The target is antibiotic biosynthesis monooxygenase from Rhodobacterales.

Target sequence: MFVVTVEFKVHQDAADRFADLLRENADRSRTDEPGCHQFDVCRNAAEPATFFLYEVYTSPQAFDAHSATAHFRHFDAAVADMVAAKTVRTYDEVWQ

Starting binder sequence: DSPSEEAKVRAIFEALIESMTESMLLKFFLKLKRALESEDEDEKETLMSLHKILFASILKKNGVDPSEEAIAFFLSLAKEKKEEFLNQ

Modelled complex:
């Protein structure tokens, strides 16, 4: 089990469009990728331009495969100019 | 493929299965079933491509060249295990 967390800060005027694109990528990842177990997209309504992602993969290799998908590459390219900051963290020890 | 390479691929596959919880295995095999059985040919091709990308990454990480033959063998192991798991 391999967990990835992502924080996005985006430009205020792009927040709603970014949310739509992010949710499409999350849905494609959850439904289509064999190695993606969970992909939650979180936003506090008081901070509409800040997003938190909680992603669960079967292994680090499943996360590498996610990064290689057409739907991720499309998302990543489509949002490049919207993102002010992106922080990615990974966790290879997960207890449930 | 040599008998040694097939033994390596099988060991890699078994390690993958052991690394997953029952919940993760259920989701993994249901997605494989969908990739194999979809009546939408575009969906079927897309989902199978996503499986092969994952399998290639696993093989490469574990020191096996991700040739079409190695990926096909890995896929054959996954199909067999899917039948065992879903038909219990």
């Amino acid at each position: 089990m391999f967990v990835v967390t992502v924080e996005f800060k985006v430009h205020q005027d792009a927040a709603d469009r970014f949310a739509d694109l992010l949710r499409e990528n999350a849905d494609r990842s959850r439904t289509d990728e064999p190695g993606c177990h969970q992909f939650d997209v979180c936003r506090n309504a008081a901070e509409p331009a800040t997003f938190f992602l909680y992603e669960v993969y079967t292994s680090p290799q499943a996360f590498d495969a996610h990064s290689a998908t057409a739907h991720f590459r499309h998302f990543d390219a489509a949002v490049a100019d919207m993102v002010a900051a992106k922080t990615v963290r990974t966790y290879d020890e997960v207890w449930q | 493929d040599s008998p040694s390479e097939e033994a390596k691929v099988r060991a890699i596959f078994e390690a993958l299965i052991e690394s997953m919880t029952e919940s993760m295995l259920l989701k993994f095999f249901l997605k494989l079933k969908r990739a194999l059985e979809s009546e939408d040919e575009d969906e079927k091709e897309t989902l199978m491509s996503l499986h092969k990308i994952l399998f290639a990454s696993i093989l490469k990480k574990n020191g096996v060249d991700p040739s079409e033959e190695a990926i096909a063998f890995f896929l054959s192991l996954a199909k067999e295990k899917k039948e065992e798991f879903l038909n219990q």

All structures and changes in binding described here are computational predictions, not experimental observations.

## Step 1: Position 47

Replacing binder Leu47 with Ile, in helix 3, is predicted to destabilize the complex. Both side chains rest against target Asp32, but the surroundings change: binder Met24 loses its packing with target Thr58, and binder Lys27 with target His37, while binder Leu50 picks up target Glu33. Isoleucine branches closer to the backbone and may seat the helix differently. The starting design remains the parent sequence.

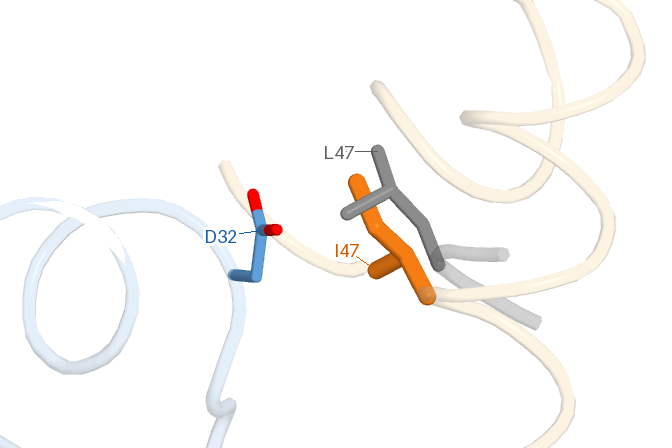
Leu47 to Ile beside target Asp32, with the old side chain in gray, the new one in orange and the target in blue. Only one of the repeated predictions is pictured each time, with dashes for its possible hydrogen bonds; a bond that most other predictions lack is treated as absent in the text.

## Step 2: Lysine at 47

Leu47 to Lys is predicted to destabilize the complex severely. Leucine lies against target Asp32, so a salt bridge might seem within reach, but the lysine variant cannot be placed reliably. There are thus no new contacts to interpret, though a nearby opposite charge is evidently no guarantee of a gain. Leu47 stays.

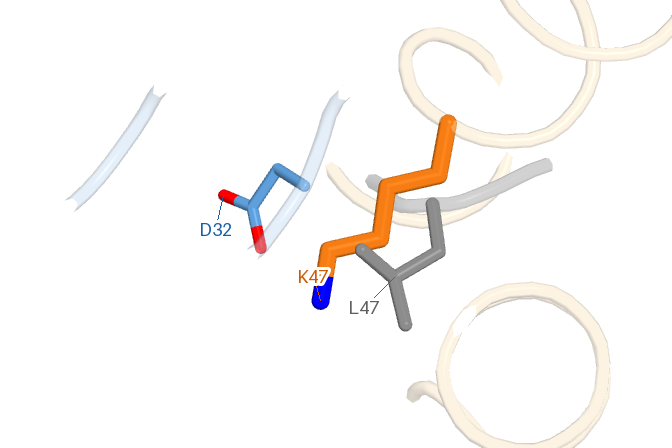
Leu47 to Lys, shown with target Asp32.

## Step 3: Position 61

Farther along binder helix 3, Lys61 to Ala is predicted to stabilize the complex. Alanine keeps the contact that lysine made with target Gln61, and binder Ser57, a turn away, gains a hydrogen bond to the backbone of that glutamine. Shortening the side chain plausibly lets the helix settle against the target. Ala61 enters the parent sequence.

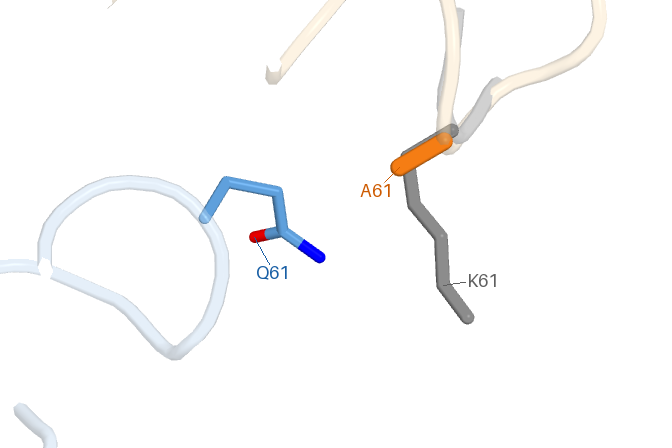
Binder Lys61 to Ala, opposite target Gln61.

## Step 4: Positions 50 and 58

Together, Leu50 to Glu and Ile58 to Val are predicted to destabilize the complex greatly. In the parent sequence, Leu50 touches target Asp32 and Thr69, and Ile58 touches target Gln61; the variant has no dependable binding geometry. Repulsion between the new carboxylate and target Asp32 is a reasonable suspicion, but its effect cannot be separated from that of the valine. Neither replacement is kept.

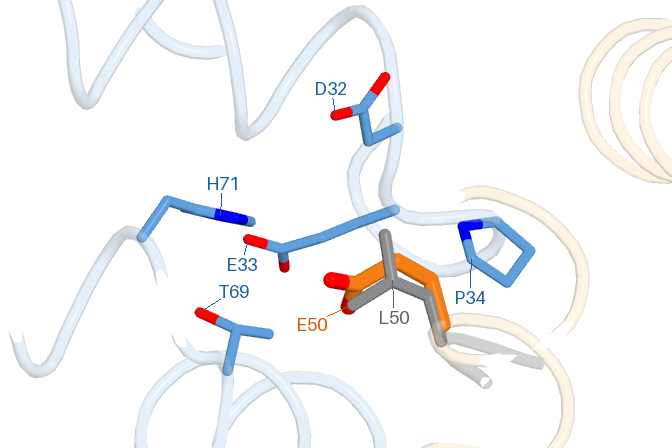
Leu50 to Glu among target Asp32, Glu33, Pro34, Thr69 and His71.

## Step 5: Positions 20 and 47

This step pairs Met20 to Leu with Leu47 to Arg and is predicted to destabilize the complex strongly. Binder Met20, in a loop, normally leans on target Thr58, and binder Leu47 on target Asp32. Neither new side chain can be located with confidence. The resemblance to step 2 suggests that a long cation is unsuitable at 47, although the loop replacement may contribute. The parent sequence is unchanged.

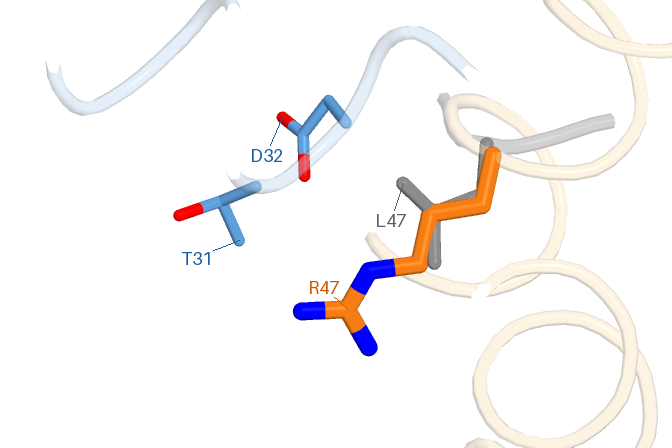
Leu47 to Arg near target Thr31 and Asp32.

## Step 6: Leucine at 61

Ala61 to Leu is predicted to destabilize the complex by a wide margin. Where alanine sits against target Gln61, leucine only grazes target Ser59. Binder Ser57 gains packing with target Gln61, but in helix 2, binder Met24, Lys27 and Lys31 lose theirs with target Thr58, His37 and Pro34, respectively. Extra bulk here seems to disturb the fit well beyond its own site, and alanine is retained.

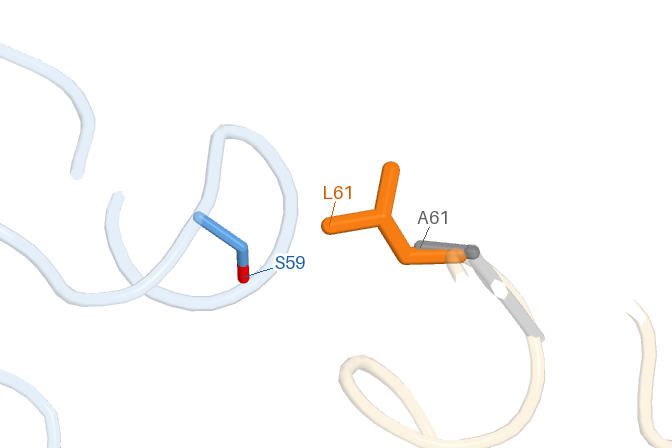
Ala61 to Leu near target Ser59, with the old binder superimposed on the new pose.

## Step 7: Positions 46 and 50

Two replacements in helix 3, Thr46 to Val and Leu50 to Asn, are jointly predicted to stabilize the complex. Asn50 trades leucine's packing against target Asp32 and Thr69 for a hydrogen bond to the Asp32 backbone. Val46 stays peripheral, brushing target Arg28 as threonine did, and now Asp32 too. Binder Ile53 and Ser57 gain packing with target Ala68 and Gln61, respectively, while binder Lys27, Lys31 and Ile58 lose some.

A neutral amide can engage the backbone without adding charge beside an acidic residue, which may explain the contrast with glutamate in step 4. The credit nevertheless belongs to the pair, and both are carried forward.

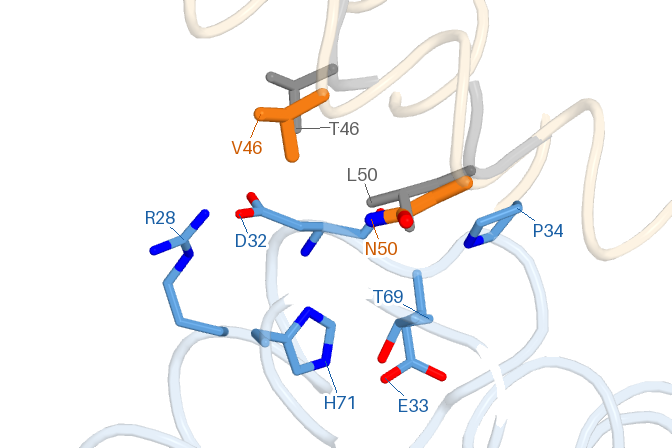
Leu50 to Asn and Thr46 to Val, with target residues including Arg28, Asp32 and Thr69.

## Step 8: Positions 27 and 53

Combining Lys27 to Gln with Ile53 to Leu is predicted to stabilize the complex. Binder Lys27, in helix 2, hardly reaches target His37 by this point, whereas glutamine forms a hydrogen bond to it. On helix 3, leucine shifts the contact from target Ala65 and Ala68 to Ala68 and Thr69. The gain could come from the polar pairing, a better hydrophobic fit or both. The two replacements join the parent sequence.

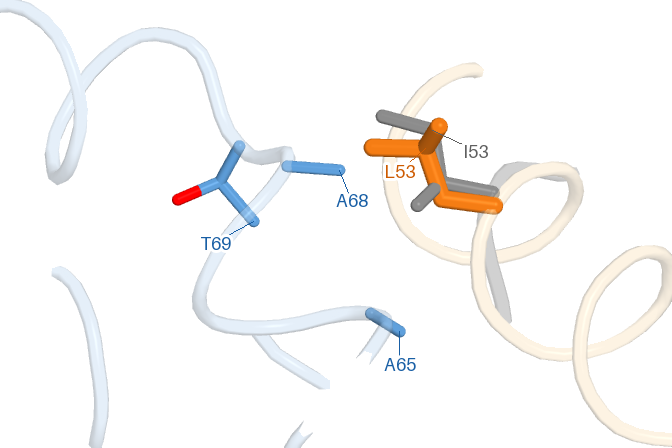
Ile53 to Leu against target Ala65, Ala68 and Thr69.

## Step 9: Arginine at 61

The replacement Ala61 to Arg is predicted to destabilize the complex. Arginine contacts target Gln61 just as alanine does, so the contacts alone do not explain the loss. Lysine, leucine and arginine have all fared worse than alanine, which points to a preference for small size at this binder position. Ala61 stays.

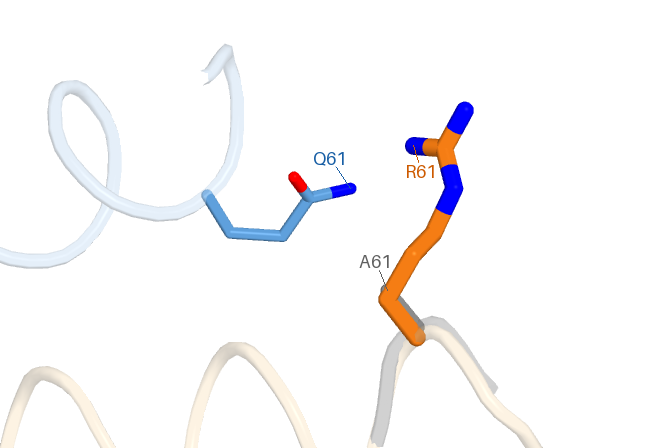
Binder Ala61 to Arg next to target Gln61.

## Step 10: Positions 31 and 34

In binder helix 2, Lys31 to Arg together with Arg34 to Gln is predicted to destabilize the complex sharply. Arg31 preserves lysine's hydrogen bonds to the backbone of target Arg30, Glu33 and Cys36 and adds another to target Pro34. Binder Met24, Val46 and Ile58 also gain packing.

Gln34, however, has no lasting contact, giving up arginine's salt bridge to target Asp32 and its hydrogen bond to the backbone of target Thr31. That loss probably outweighs the additions, although neither replacement is tested alone. Both are dropped.

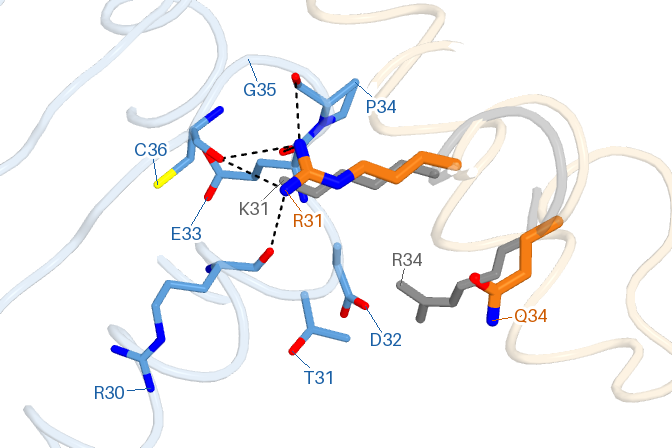
Binder Lys31 to Arg and Arg34 to Gln along the target segment from Arg30 to Cys36.

## Step 11: Positions 1 and 57

Asp1 to Ser with Ser57 to Ala is predicted to leave the stability of the complex essentially unchanged. The binder's first residue makes no persistent contact in either form. Ala57 still lies against target Gln61 but lacks the hydroxyl that bonded to its backbone. That hydrogen bond appears to be worth little, unless the terminal replacement compensates. The parent sequence keeps Asp1 and Ser57.

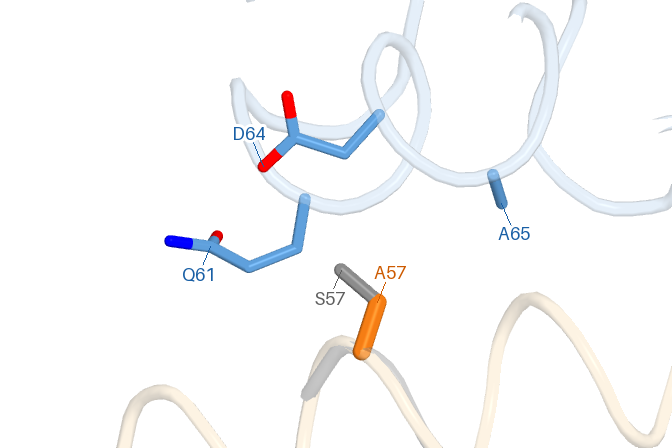
Ser57 to Ala, with target Gln61, Asp64 and Ala65.

## Step 12: Positions 34 and 47

The pair Arg34 to His and Leu47 to Asn is predicted to destabilize the complex. Asn47 maintains contact with target Asp32, but His34 loses both the salt bridge to that residue and the hydrogen bond to the target Thr31 backbone. Histidine is shorter than arginine and mostly neutral, so it is probably a poor substitute. A polar side chain at 47 may carry its own cost, and neither replacement is adopted.

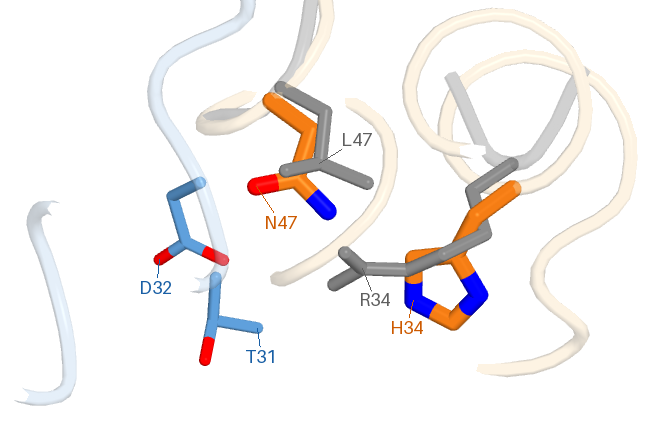
Leu47 to Asn and Arg34 to His around target Thr31 and Asp32.

## Step 13: Positions 28 and 31

Changing Phe28 to Val and Lys31 to Asn is predicted to destabilize the complex markedly. Valine no longer reaches target Pro34, where the phenyl ring rested. Asn31 does touch that proline, but lacks lysine's hydrogen bonds to the backbone of target Arg30, Glu33 and Cys36. Binder Met24 also loses target His37, and binder Arg34 loses its salt bridge. The shorter side chains seem unable to hold helix 2 against this target loop, and the parent sequence stands.

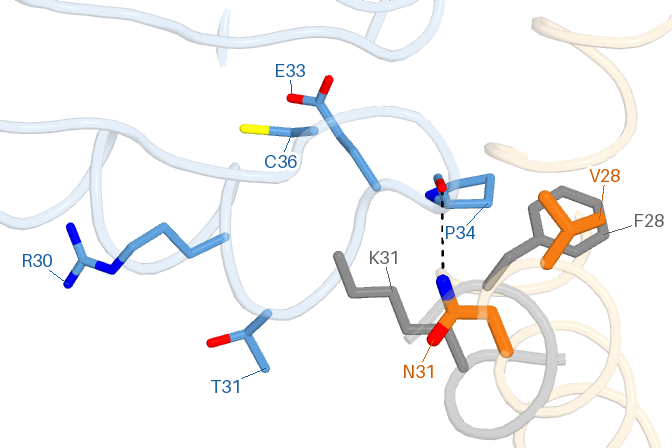
Lys31 to Asn and Phe28 to Val facing target Arg30, Thr31, Glu33, Pro34 and Cys36.

## Step 14: Positions 20 and 51

Met20 to His, made alongside His51 to Glu, is predicted to destabilize the complex severely. The original binder residues contact target Thr58 and Pro34, respectively; neither new one holds a contact, and the binder shifts on the target. A carboxylate may be ill suited to the proline and its acidic neighbors, but losing the methionine could matter as well. Both replacements are discarded.

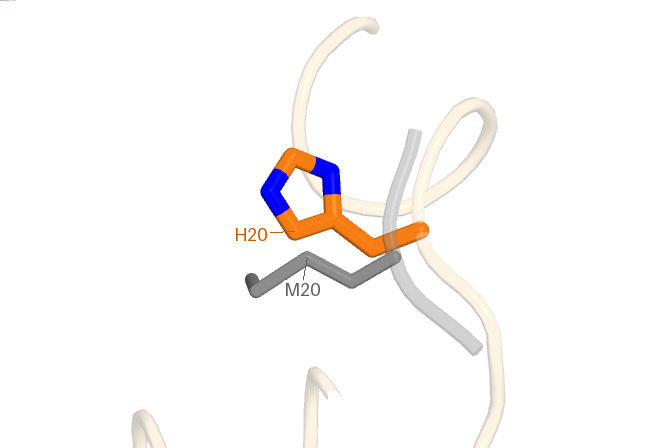
Met20 to His, with the old binder overlaid on the new pose and no target residue near enough to draw.

## Step 15: Positions 25 and 30

On helix 2, Leu25 to Lys and Leu30 to Asp are together predicted to stabilize the complex. Neither position engages the target steadily before or after, and the only new packing is between binder Val46 and target Asp32. The contacts offer little explanation. Charged residues might suit the binder's own surface better or subtly adjust its helices, but that is conjecture. Both pass into the parent sequence.

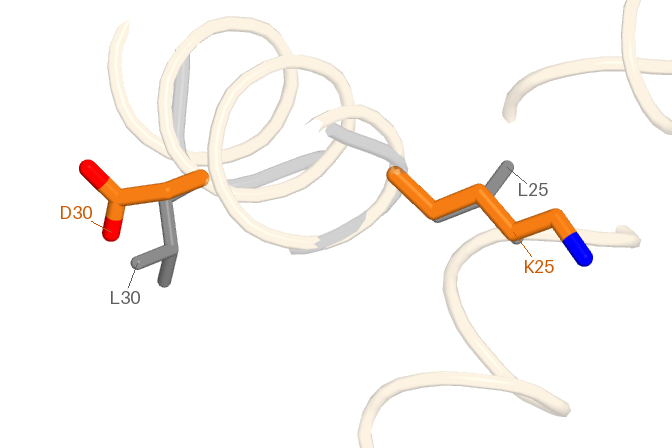
Leu25 to Lys and Leu30 to Asp, with no target residue close enough to show.

## Step 16: Positions 57 and 75

Ser57 to Ala, now accompanied by Leu75 to Asp, is predicted to destabilize the complex. Alanine again keeps the packing with target Gln61 and loses the backbone hydrogen bond. Position 75, in binder helix 4, has no stable target contact either way. Since Ala57 was tolerated in step 11, suspicion falls on Asp75, which could weaken its helix, though the differing backgrounds leave this uncertain. Neither replacement is kept.

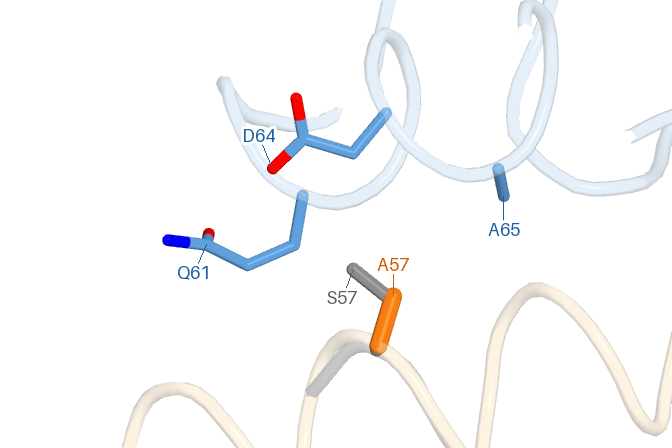
Ser57 to Ala beside target Gln61, Asp64 and Ala65.

## Step 17: Positions 31 and 50

Introducing Lys31 to Phe and Asn50 to Tyr is predicted to destabilize the complex greatly. Phe31 spreads over the target from Arg30 to Pro34, but its ring cannot supply lysine's hydrogen bonds. Tyr50 exchanges the bond to the target Asp32 backbone for bonds to target His71 and the Ala70 backbone, with added packing.

Binder Gln27 and Ile58 gain contacts too, yet binder Phe28 and Leu54 come off target Pro34, and the salt bridge from binder Arg34 disappears. The rings apparently displace interactions more valuable than those they create, and the parent sequence is retained.

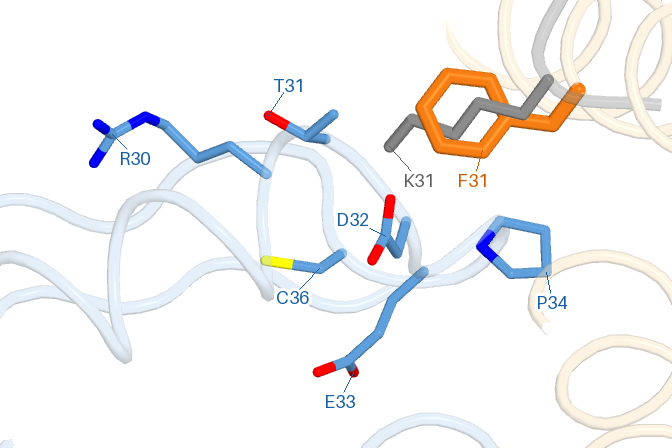
Lys31 to Phe against target Arg30 through Pro34 and Cys36.

## The resulting design

The best design is the one from step 15, which is predicted to form a much more stable complex than the starting binder. It carries Leu25 to Lys, Lys27 to Gln, Leu30 to Asp, Thr46 to Val, Leu50 to Asn, Ile53 to Leu and Lys61 to Ala.

Final binder sequence: DSPSEEAKVRAIFEALIESMTESMKLQFFDKLKRALESEDEDEKEVLMSNHKLLFASILKANGVDPSEEAIAFFLSLAKEKKEEFLNQ

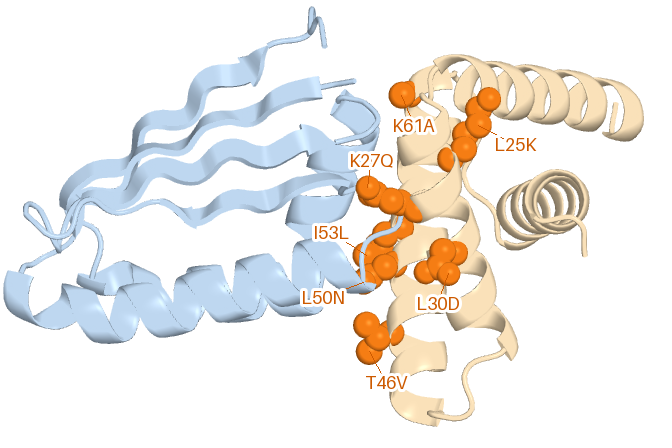
The whole final complex, with the target in pale blue, the binder in pale orange and the side chains that differ from the start as orange spheres.

## What this target wants from a binder

The predictions favor a binder that grips the target from Arg30 to His37, largely through its backbone. On binder helix 2, this means a long hydrogen bond donor like Lys31, an Arg34 that pairs with target Asp32, and an amide at 27 for target His37. Binder Phe28, His51 and Leu54 cover target Pro34, while binder Met20 and Met24 provide flexible nonpolar contact around target Thr58.

Along binder helix 3, the clearest preferences are leucine at 47 and a small residue, alanine, at 61. Val46 with Asn50, and Leu53 with Gln27, are favored as pairs, as are Lys25 and Asp30 away from the interface.

The predictions disfavor long cations at binder position 47, bulk at 61, and combinations that put glutamate at 50 or 51, remove Arg34 or sacrifice the hydrogen bonds of Lys31. In these models, extra contacts elsewhere do not make up for losing those polar anchors.